The binder, a nanobody, covers a largely helical face of a bacterial DM2 domain-containing protein, where nonpolar side chains lie among lysines and arginines. All structures and binding effects here are predicted by computer, not measured in a laboratory.

Target: MTTTPKKKNSAFMRPVQVSETLAEIVGAGPMPRTEVTKKLWDYIKKHKLQDPKNKRNINPDAKLAKALGSPQPIDMFKMTSKISQHLKEPTAAPAR

Starting binder: EVQLVESGGGLVQAGGSLRLSCVASGITSDLLYMAWYRQPPGNERDWVATILDDFTEYADSVKGRFTVSRDNAKNTLYLQMNSLEPEDTATYYCWDKILRIWGQGTLVTVSS

Backbone model:
Amino acid sequence: MTTTPKKKNSAFMRPVQVSETLAEIVGAGPMPRTEVTKKLWDYIKKHKLQDPKNKRNINPDAKLAKALGSPQPIDMFKMTSKISQHLKEPTAAPAR
Amino acid sequence: EVQLVESGGGLVQAGGSLRLSCVASGITSDLLYMAWYRQPPGNERDWVATILDDFTEYADSVKGRFTVSRDNAKNTLYLQMNSLEPEDTATYYCWDKILRIWGQGTLVTVSS
């Protein structure tokens, strides 16, 4: 009987850092990726940021635009992927 | 600990239907951003479908035949497979794109 994979679960459970701009949306970190994503989507639905004519598109408000680095409408799949990529380990490349 | 467990695979005749389930347990992402993949015998895993919130995308080879749905009350992701063909024979996996975890897979065999 084989044991379950050990490294996958530990990686996803680790809290990630949350930037100051993203913290205005999801709250201060550190927190798990699942919590960041849930709070992001809670914010989007609470503030009705989905385009009512095309709910796949997100129209950022001022706070979300700051966190995304752009005020432009963005596809929900791309937005969620972009936010997820920024939640890597705390050792992001340092400033020089 | 989080687990994804697929079930519902089996042997089915061409033209038939199957409904696969992927049950999530532990701390989950509410199945917000999930995908189905399949691995035909002796081949690599192929993307089948993705669901994010209420929106779905499908591989061309399954479009119109397969449907992804979610039941959050049961922490379950579904793949309804209709008009099955022998080339649909594969082990089917669910993938949580936020948690980066795979299920164990469930085998679907479609006979002519």
């Amino acid at each position: 009987m084989t044991t379950t994979p050990k490294k996958k679960n530990s990686a996803f459970m680790r809290p990630v850092q949350v930037s100051e701009t993203l913290a205005e949306i999801v709250g201060a970190g550190p927190m798990p990726r699942t919590e960041v994503t849930k709070k992001l989507w809670d914010y989007i639905k609470k503030h009705k940021l989905q385009d009512p004519k095309n709910k796949r598109n997100i129209n950022p408000d001022a706070k979300l635009a700051k966190a995304l680095g752009s005020p432009q409408p963005i596809d929900m799949f791309k937005m969620t992927s972009k936010i997820s990529q920024h939640l890597k380990e705390p050792t992001a490349a340092p400033a020089r | 600990e989080v687990q994804l467990v697929e079930s519902g695979g089996g042997l089915v005749q061409a033209g038939g239907s199957l409904r696969l389930s992927c049950v999530a347990s532990g701390i989950t992402s509410d199945l917000l951003y999930m995908a189905w993949y399949r691995q035909p015998p002796g081949n690599e895993r192929d993307w089948v479908a993705t669901i994010l919130d209420d929106f779905t995308e499908y591989a061309d080879s399954v479009k119109g035949r397969f449907t992804v749905s979610r039941d959050n009350a049961k922490n379950t992701l579904y793949l309804q497979m209709n008009s099955l063909e022998p080339e649909d024979t594969a082990t089917y996996y669910c993938w949580d794109k936020i948690l980066r975890i795979w299920g164990q897979g469930t085998l679907v065999t479609v006979s002519s």

Numbering is sequential along each chain, not by an antibody scheme. Substituted residues are always the binder's, and the residues they contact are the target's. Each trial modifies the best design so far, called the reference.

## Trial 1: CDR3

L99 rests against target T34. What does L99->N do?

Result: The variant ranks lower, with no reliable pose. In this background, a polar amide may be a poor replacement for leucine's nonpolar contact.

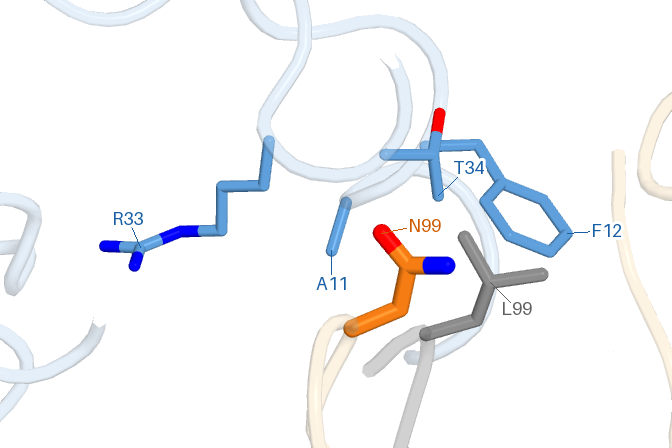
L99->N near target F12, R33 and T34, with old side chains gray, new ones orange and target residues blue. Here and below, any dashes link polar atoms that lie close in one sampled model; the text goes by what most predictions agree on, which may be fewer bonds.

## Trial 2: CDR1 and CDR2

T28 grazes T34, L52 meets M76, F77 and T80, and F55 lies against K55, R56, M76 and F77. How do T28->D, L52->F and F55->E fare?

Result: Together they are expected to hurt, and the pose is uncertain. Glutamate's charge may sit badly beside nonpolar M76 and F77.

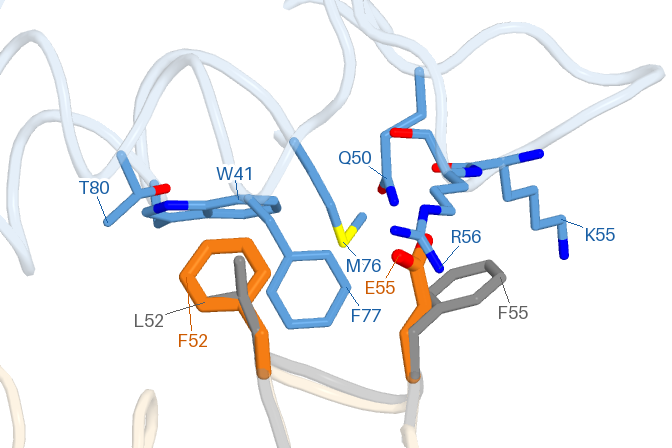
L52->F and F55->E, overlaid on the reference pose near target K55, M76 and F77.

## Trial 3: Position 52

What about L52->F alone, at the contact with M76, F77 and T80?

Result: The ranking is about level, and the reference stays. F52 adds T37 and W41, while binder F55 trades F77 for W41. The ring seems tolerated, so it is unlikely to explain trial 2 alone.

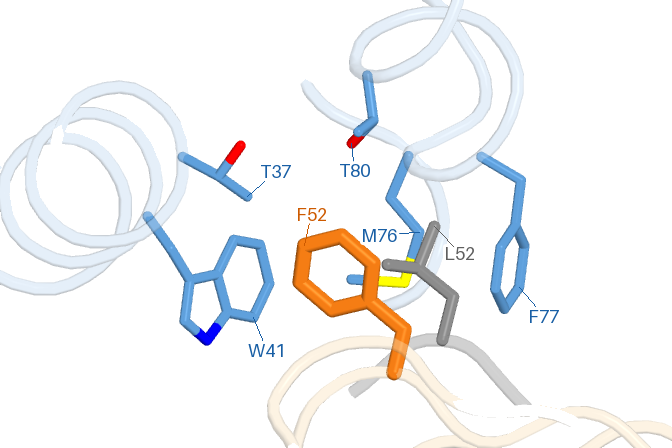
L52->F among target T37, W41, M76, F77 and T80.

## Trial 4: CDR1 and CDR3

S29 touches T34, Y33 touches F77 and T80, and I101 brushes N9. What follows from S29->H, Y33->I and I101->Y?

Result: This design ranks lower, and its pose shifts. H29 keeps T34, I33 keeps only T80, and Y101 skims K7. Binder D53 leaves W41, and binder E57 approaches target D75, so lost packing and charge repulsion may both contribute.

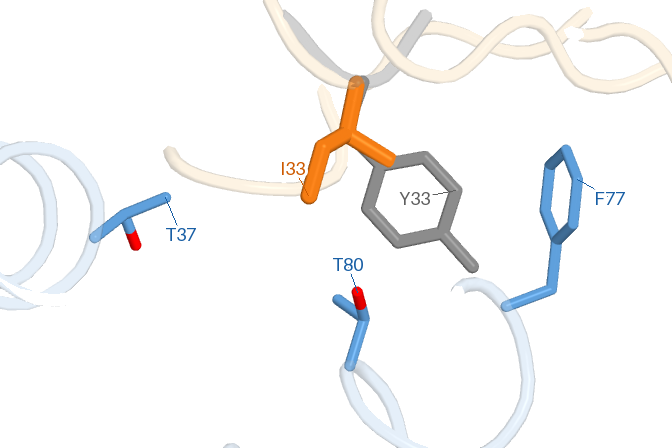
Y33->I beside target T37, F77 and T80.

## Trial 5: All three loops

T28 grazes T34, F55 covers K55, R56, M76 and F77, E57 touches F77 and forms a salt bridge with R56, and K97 has no stable partner. What do T28->D, F55->V, E57->I and K97->H achieve?

Result: The variant ranks higher and becomes the reference. D28 brushes K38, V55 retains K55 and M76, I57 lies against R56 and F77, and H97 remains unengaged. Binder D54 gains a salt bridge with K55, a plausible benefit that cannot be assigned to one substitution.

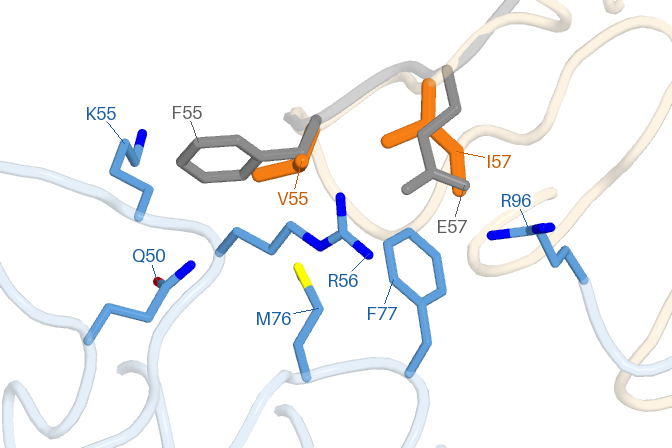
F55->V and E57->I near target K55, R56, M76 and F77.

## Trial 6: Position 50

T50 sits against F77. How does T50->W compare?

Result: It ranks far lower, with no dependable pose. Tryptophan is probably too bulky for the space beside F77.

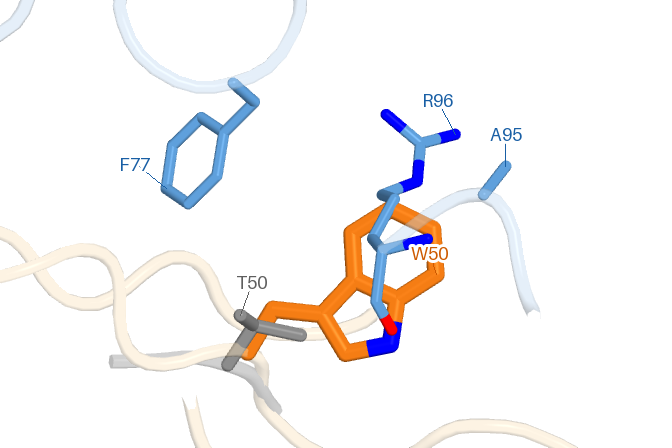
T50->W, overlaid on the reference pose near target F77.

## Trial 7: Position 57

I57 contacts R56 and F77. What is the effect of I57->D?

Result: Little changes in the ranking, and isoleucine stays. D57 forms a salt bridge with R56 but gives up F77, apparently an even exchange.

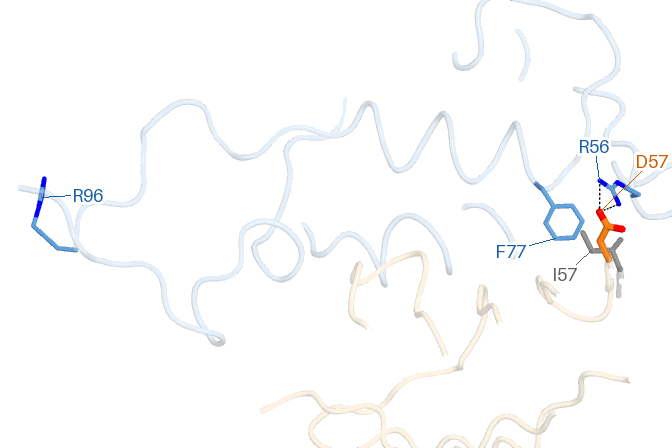
I57->D beside target R56 and F77.

## Trial 8: CDR2 and CDR3

I57 meets R56 and F77, L99 meets T34, and R100 lies along F12. How do I57->Y, L99->F and R100->W perform?

Result: They are expected to hurt badly, and no convincing pose emerges. Three new aromatic side chains may crowd the interface.

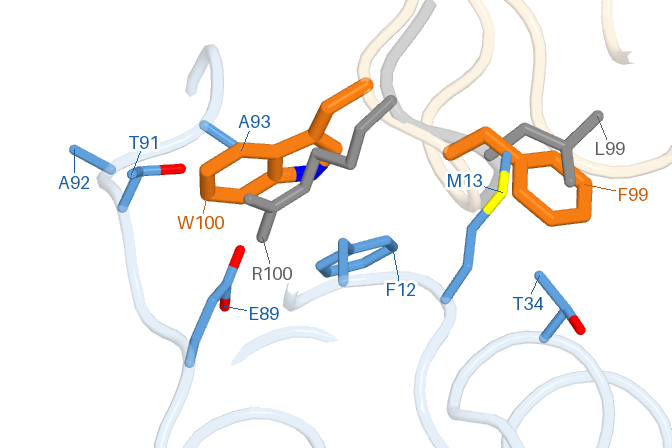
L99->F and R100->W, overlaid on the reference pose near target F12, M13 and T34.

## Trial 9: Positions 53, 55 and 97

D53 touches W41 and pairs with K45, V55 touches K55 and M76, and H97 has no lasting contact. What comes of D53->H, V55->N and H97->F?

Result: The design ranks much lower and cannot be placed reliably. Removing the charge facing K45 and putting an amide beside M76 are both possible causes.

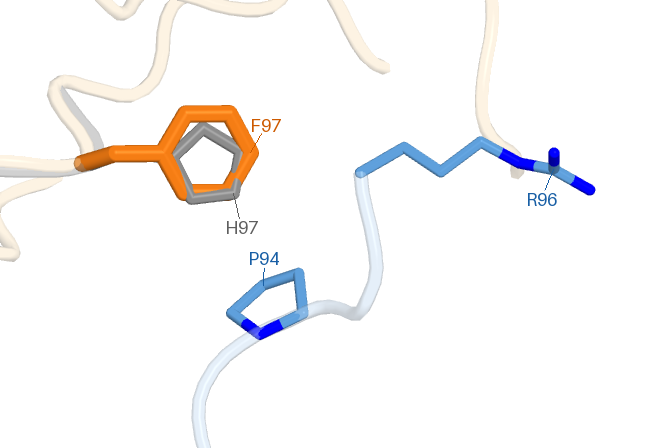
H97->F, overlaid on the reference pose near target P94 and R96.

## Trial 10: Positions 33, 50 and 99

Y33 and T50 both contact F77, Y33 also reaches T80, and L99 meets T34. Where do Y33->R, T50->G and L99->F lead?

Result: A large drop in rank follows, with the pose unresolved. Arginine brings charge to F77 and glycine removes a side chain there, so this nonpolar contact may suffer twice.

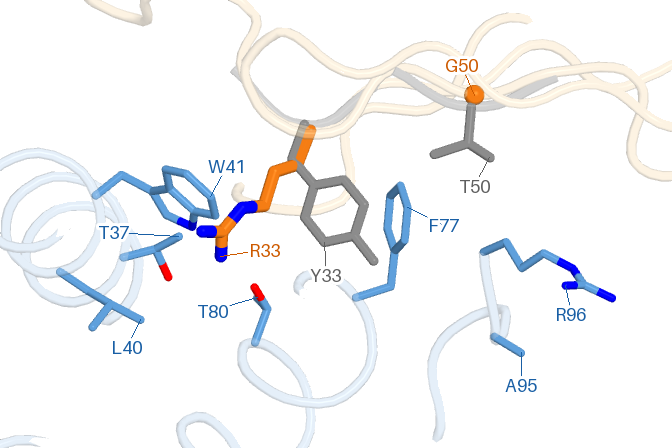
Y33->R and T50->G, overlaid on the reference pose near target F77 and T80.

## Trial 11: Positions 32, 52, 54 and 97

L32 touches W41, L52 touches W41, M76 and F77, D54 pairs with K55, and H97 lacks a steady partner. What happens with L32->I, L52->W, D54->T and H97->V?

Result: The set ranks far lower and yields no trustworthy pose. Tryptophan may overfill a site that accepts phenylalanine, and threonine cannot form the K55 salt bridge.

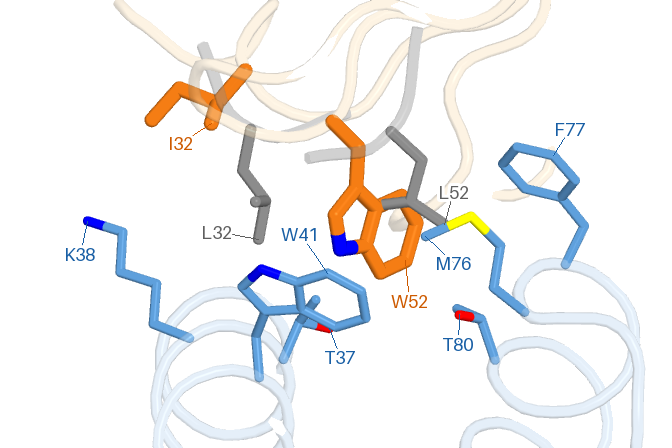
L32->I and L52->W near target W41, M76 and F77.

## Trial 12: Positions 50, 57 and 99

T50 and I57 adjoin F77, I57 also meets R56, and L99 touches T34. How do T50->F, I57->W and L99->I compare?

Result: They are expected to hurt greatly, leaving the pose in doubt. Bulk at position 50 is a suspect, echoing trial 6, though it is not isolated here.

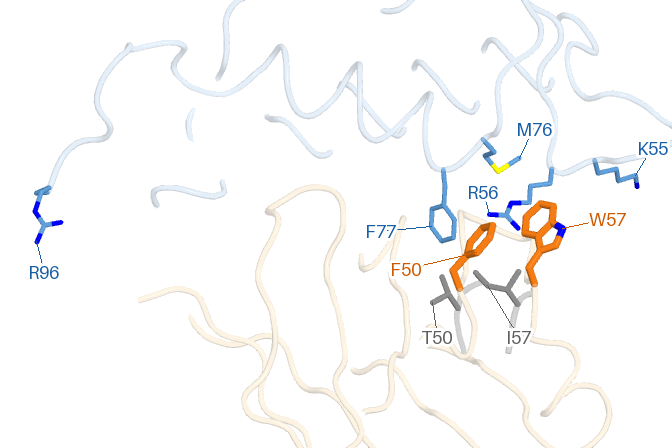
T50->F and I57->W near target R56, M76 and F77.

## Trial 13: Positions 33, 54 and 100

Y33 rests on F77 and T80, D54 pairs with K55, and R100 contacts F12. What do Y33->M, D54->Q and R100->L bring?

Result: The variant ranks far below the reference, without a credible pose. As in trial 11, the acid facing K55 is gone, which may be part of the cost.

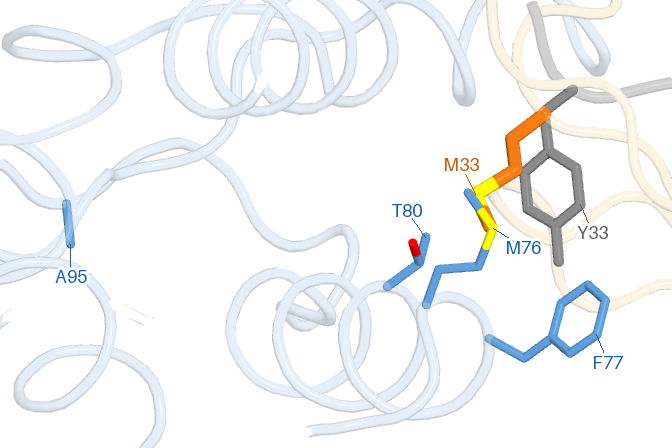
Y33->M near target M76, F77 and T80.

## Trial 14: Position 57

I57 lies against R56 and F77. What does I57->T do?

Result: It is expected to help and is carried forward. T57 keeps F77 and drops R56. A smaller, partly polar side chain may suit this spot, although the contacts alone do not explain the gain.

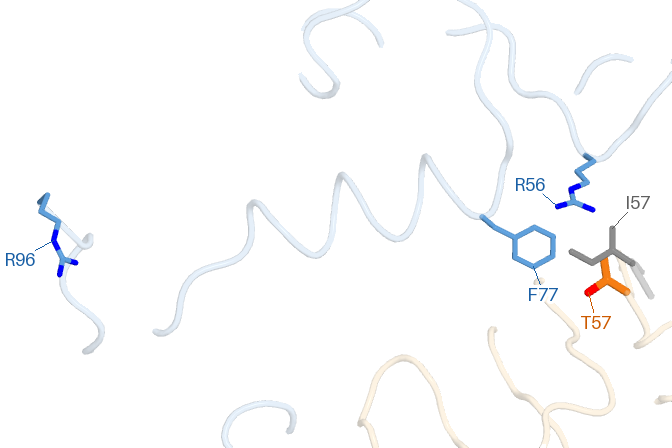
I57->T beside target R56 and F77.

## Trial 15: Positions 29, 57 and 99

S29 now has no stable contact, T57 touches F77, and L99 touches M13 and T34. How do S29->I, T57->I and L99->N fare?

Result: The design ranks lower, in a shifted pose. I29 finds no partner, I57 keeps F77, and N99 only skims T34. Undoing trial 14 and losing M13 may both matter.

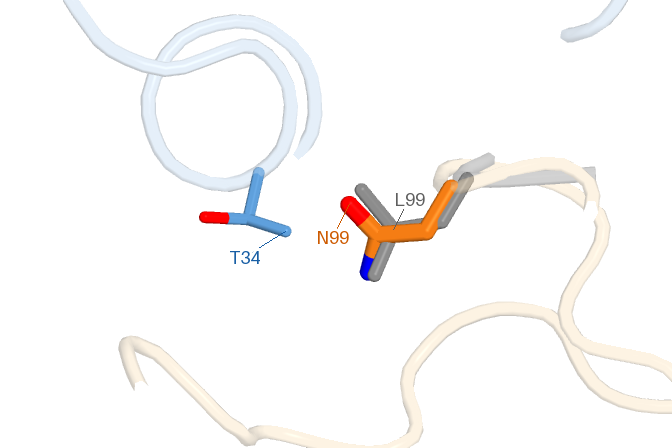
L99->N near target T34, with the reference binder overlaid on the new pose.

## Trial 16: Positions 29, 33 and 99

S29 is unengaged, Y33 contacts F77 and T80, and L99 contacts M13 and T34. What about S29->I, Y33->I and L99->N?

Result: This combination ranks far higher and becomes the reference. I29 grazes K38, I33 adds S81 to F77 and T80, and N99 keeps M13 while hydrogen bonding to T34. Binder D28 gains a salt bridge and a backbone hydrogen bond with K38, while binder L32 and D53 leave W41 and binder I98 leaves T34.

Each substitution has appeared in a lower-ranked design, so the benefit seems to depend on context. Perhaps the smaller residue at 33, with T57 retained, lets the loops settle where these polar contacts can form.

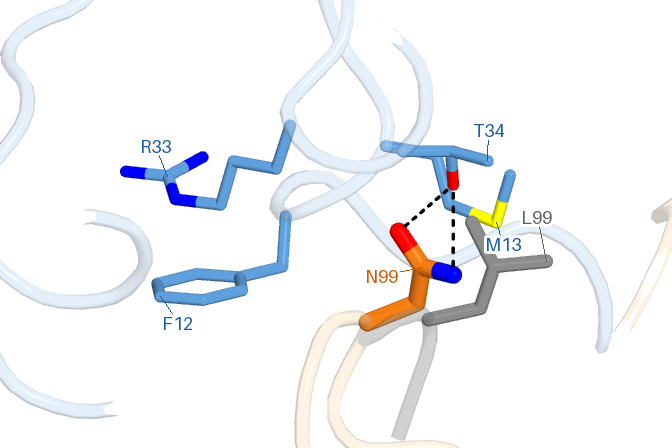
L99->N among target F12, M13, R33 and T34.

## Trial 17: Positions 33, 55 and 97

I33 touches F77, T80 and S81, and V55 touches K55, M76 and F77. H97 now hydrogen bonds to S81 and, through a backbone bond, to Q85. What happens when I33->Y, V55->F and H97->K restore the starting residues?

Result: The variant ranks far lower, with no reliable pose. The two rings may no longer fit around F77, and lysine may not reproduce histidine's bond to S81.

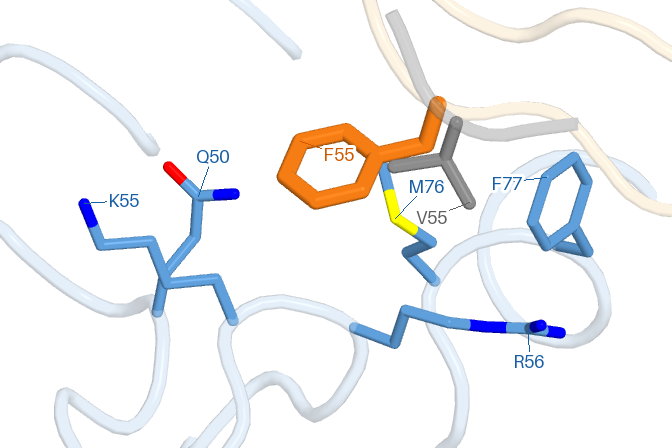
V55->F near target K55, R56, M76 and F77.

## What this target wants

The best design comes from trial 16. It ranks far above the start and has a confidently predicted interface.

Final binder: EVQLVESGGGLVQAGGSLRLSCVASGIDIDLLIMAWYRQPPGNERDWVATILDDVTTYADSVKGRFTVSRDNAKNTLYLQMNSLEPEDTATYYCWDHINRIWGQGTLVTVSS

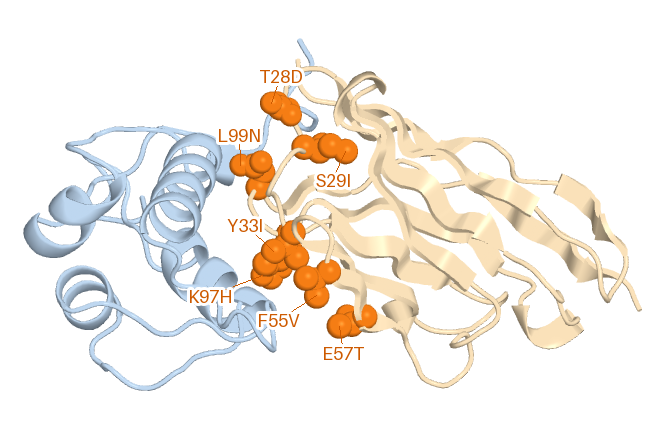
The final complex, with the target pale blue, the binder pale orange and the changed side chains as orange spheres.

The predictions favor compact side chains around target M76, F77 and T80, supplied by binder I33, T50, L52, V55 and T57. Binder L31 and L52 cover W41, and binder D28, D53 and D54 provide acids for target K38, K45 and K55. In CDR3, H97 and N99 hydrogen bond to target S81 and T34, I98 lies against R33, T37 and S84, and R100 meets F12 and Q85. Many of these preferences come from modelled contacts or grouped substitutions.

The predictions discourage bulk at position 50 and, less conclusively, adding several aromatic rings at once or removing the acids at 53 and 54. A salt bridge to target R56 appears dispensable, and asparagine at 99 is favored only in a suitable background.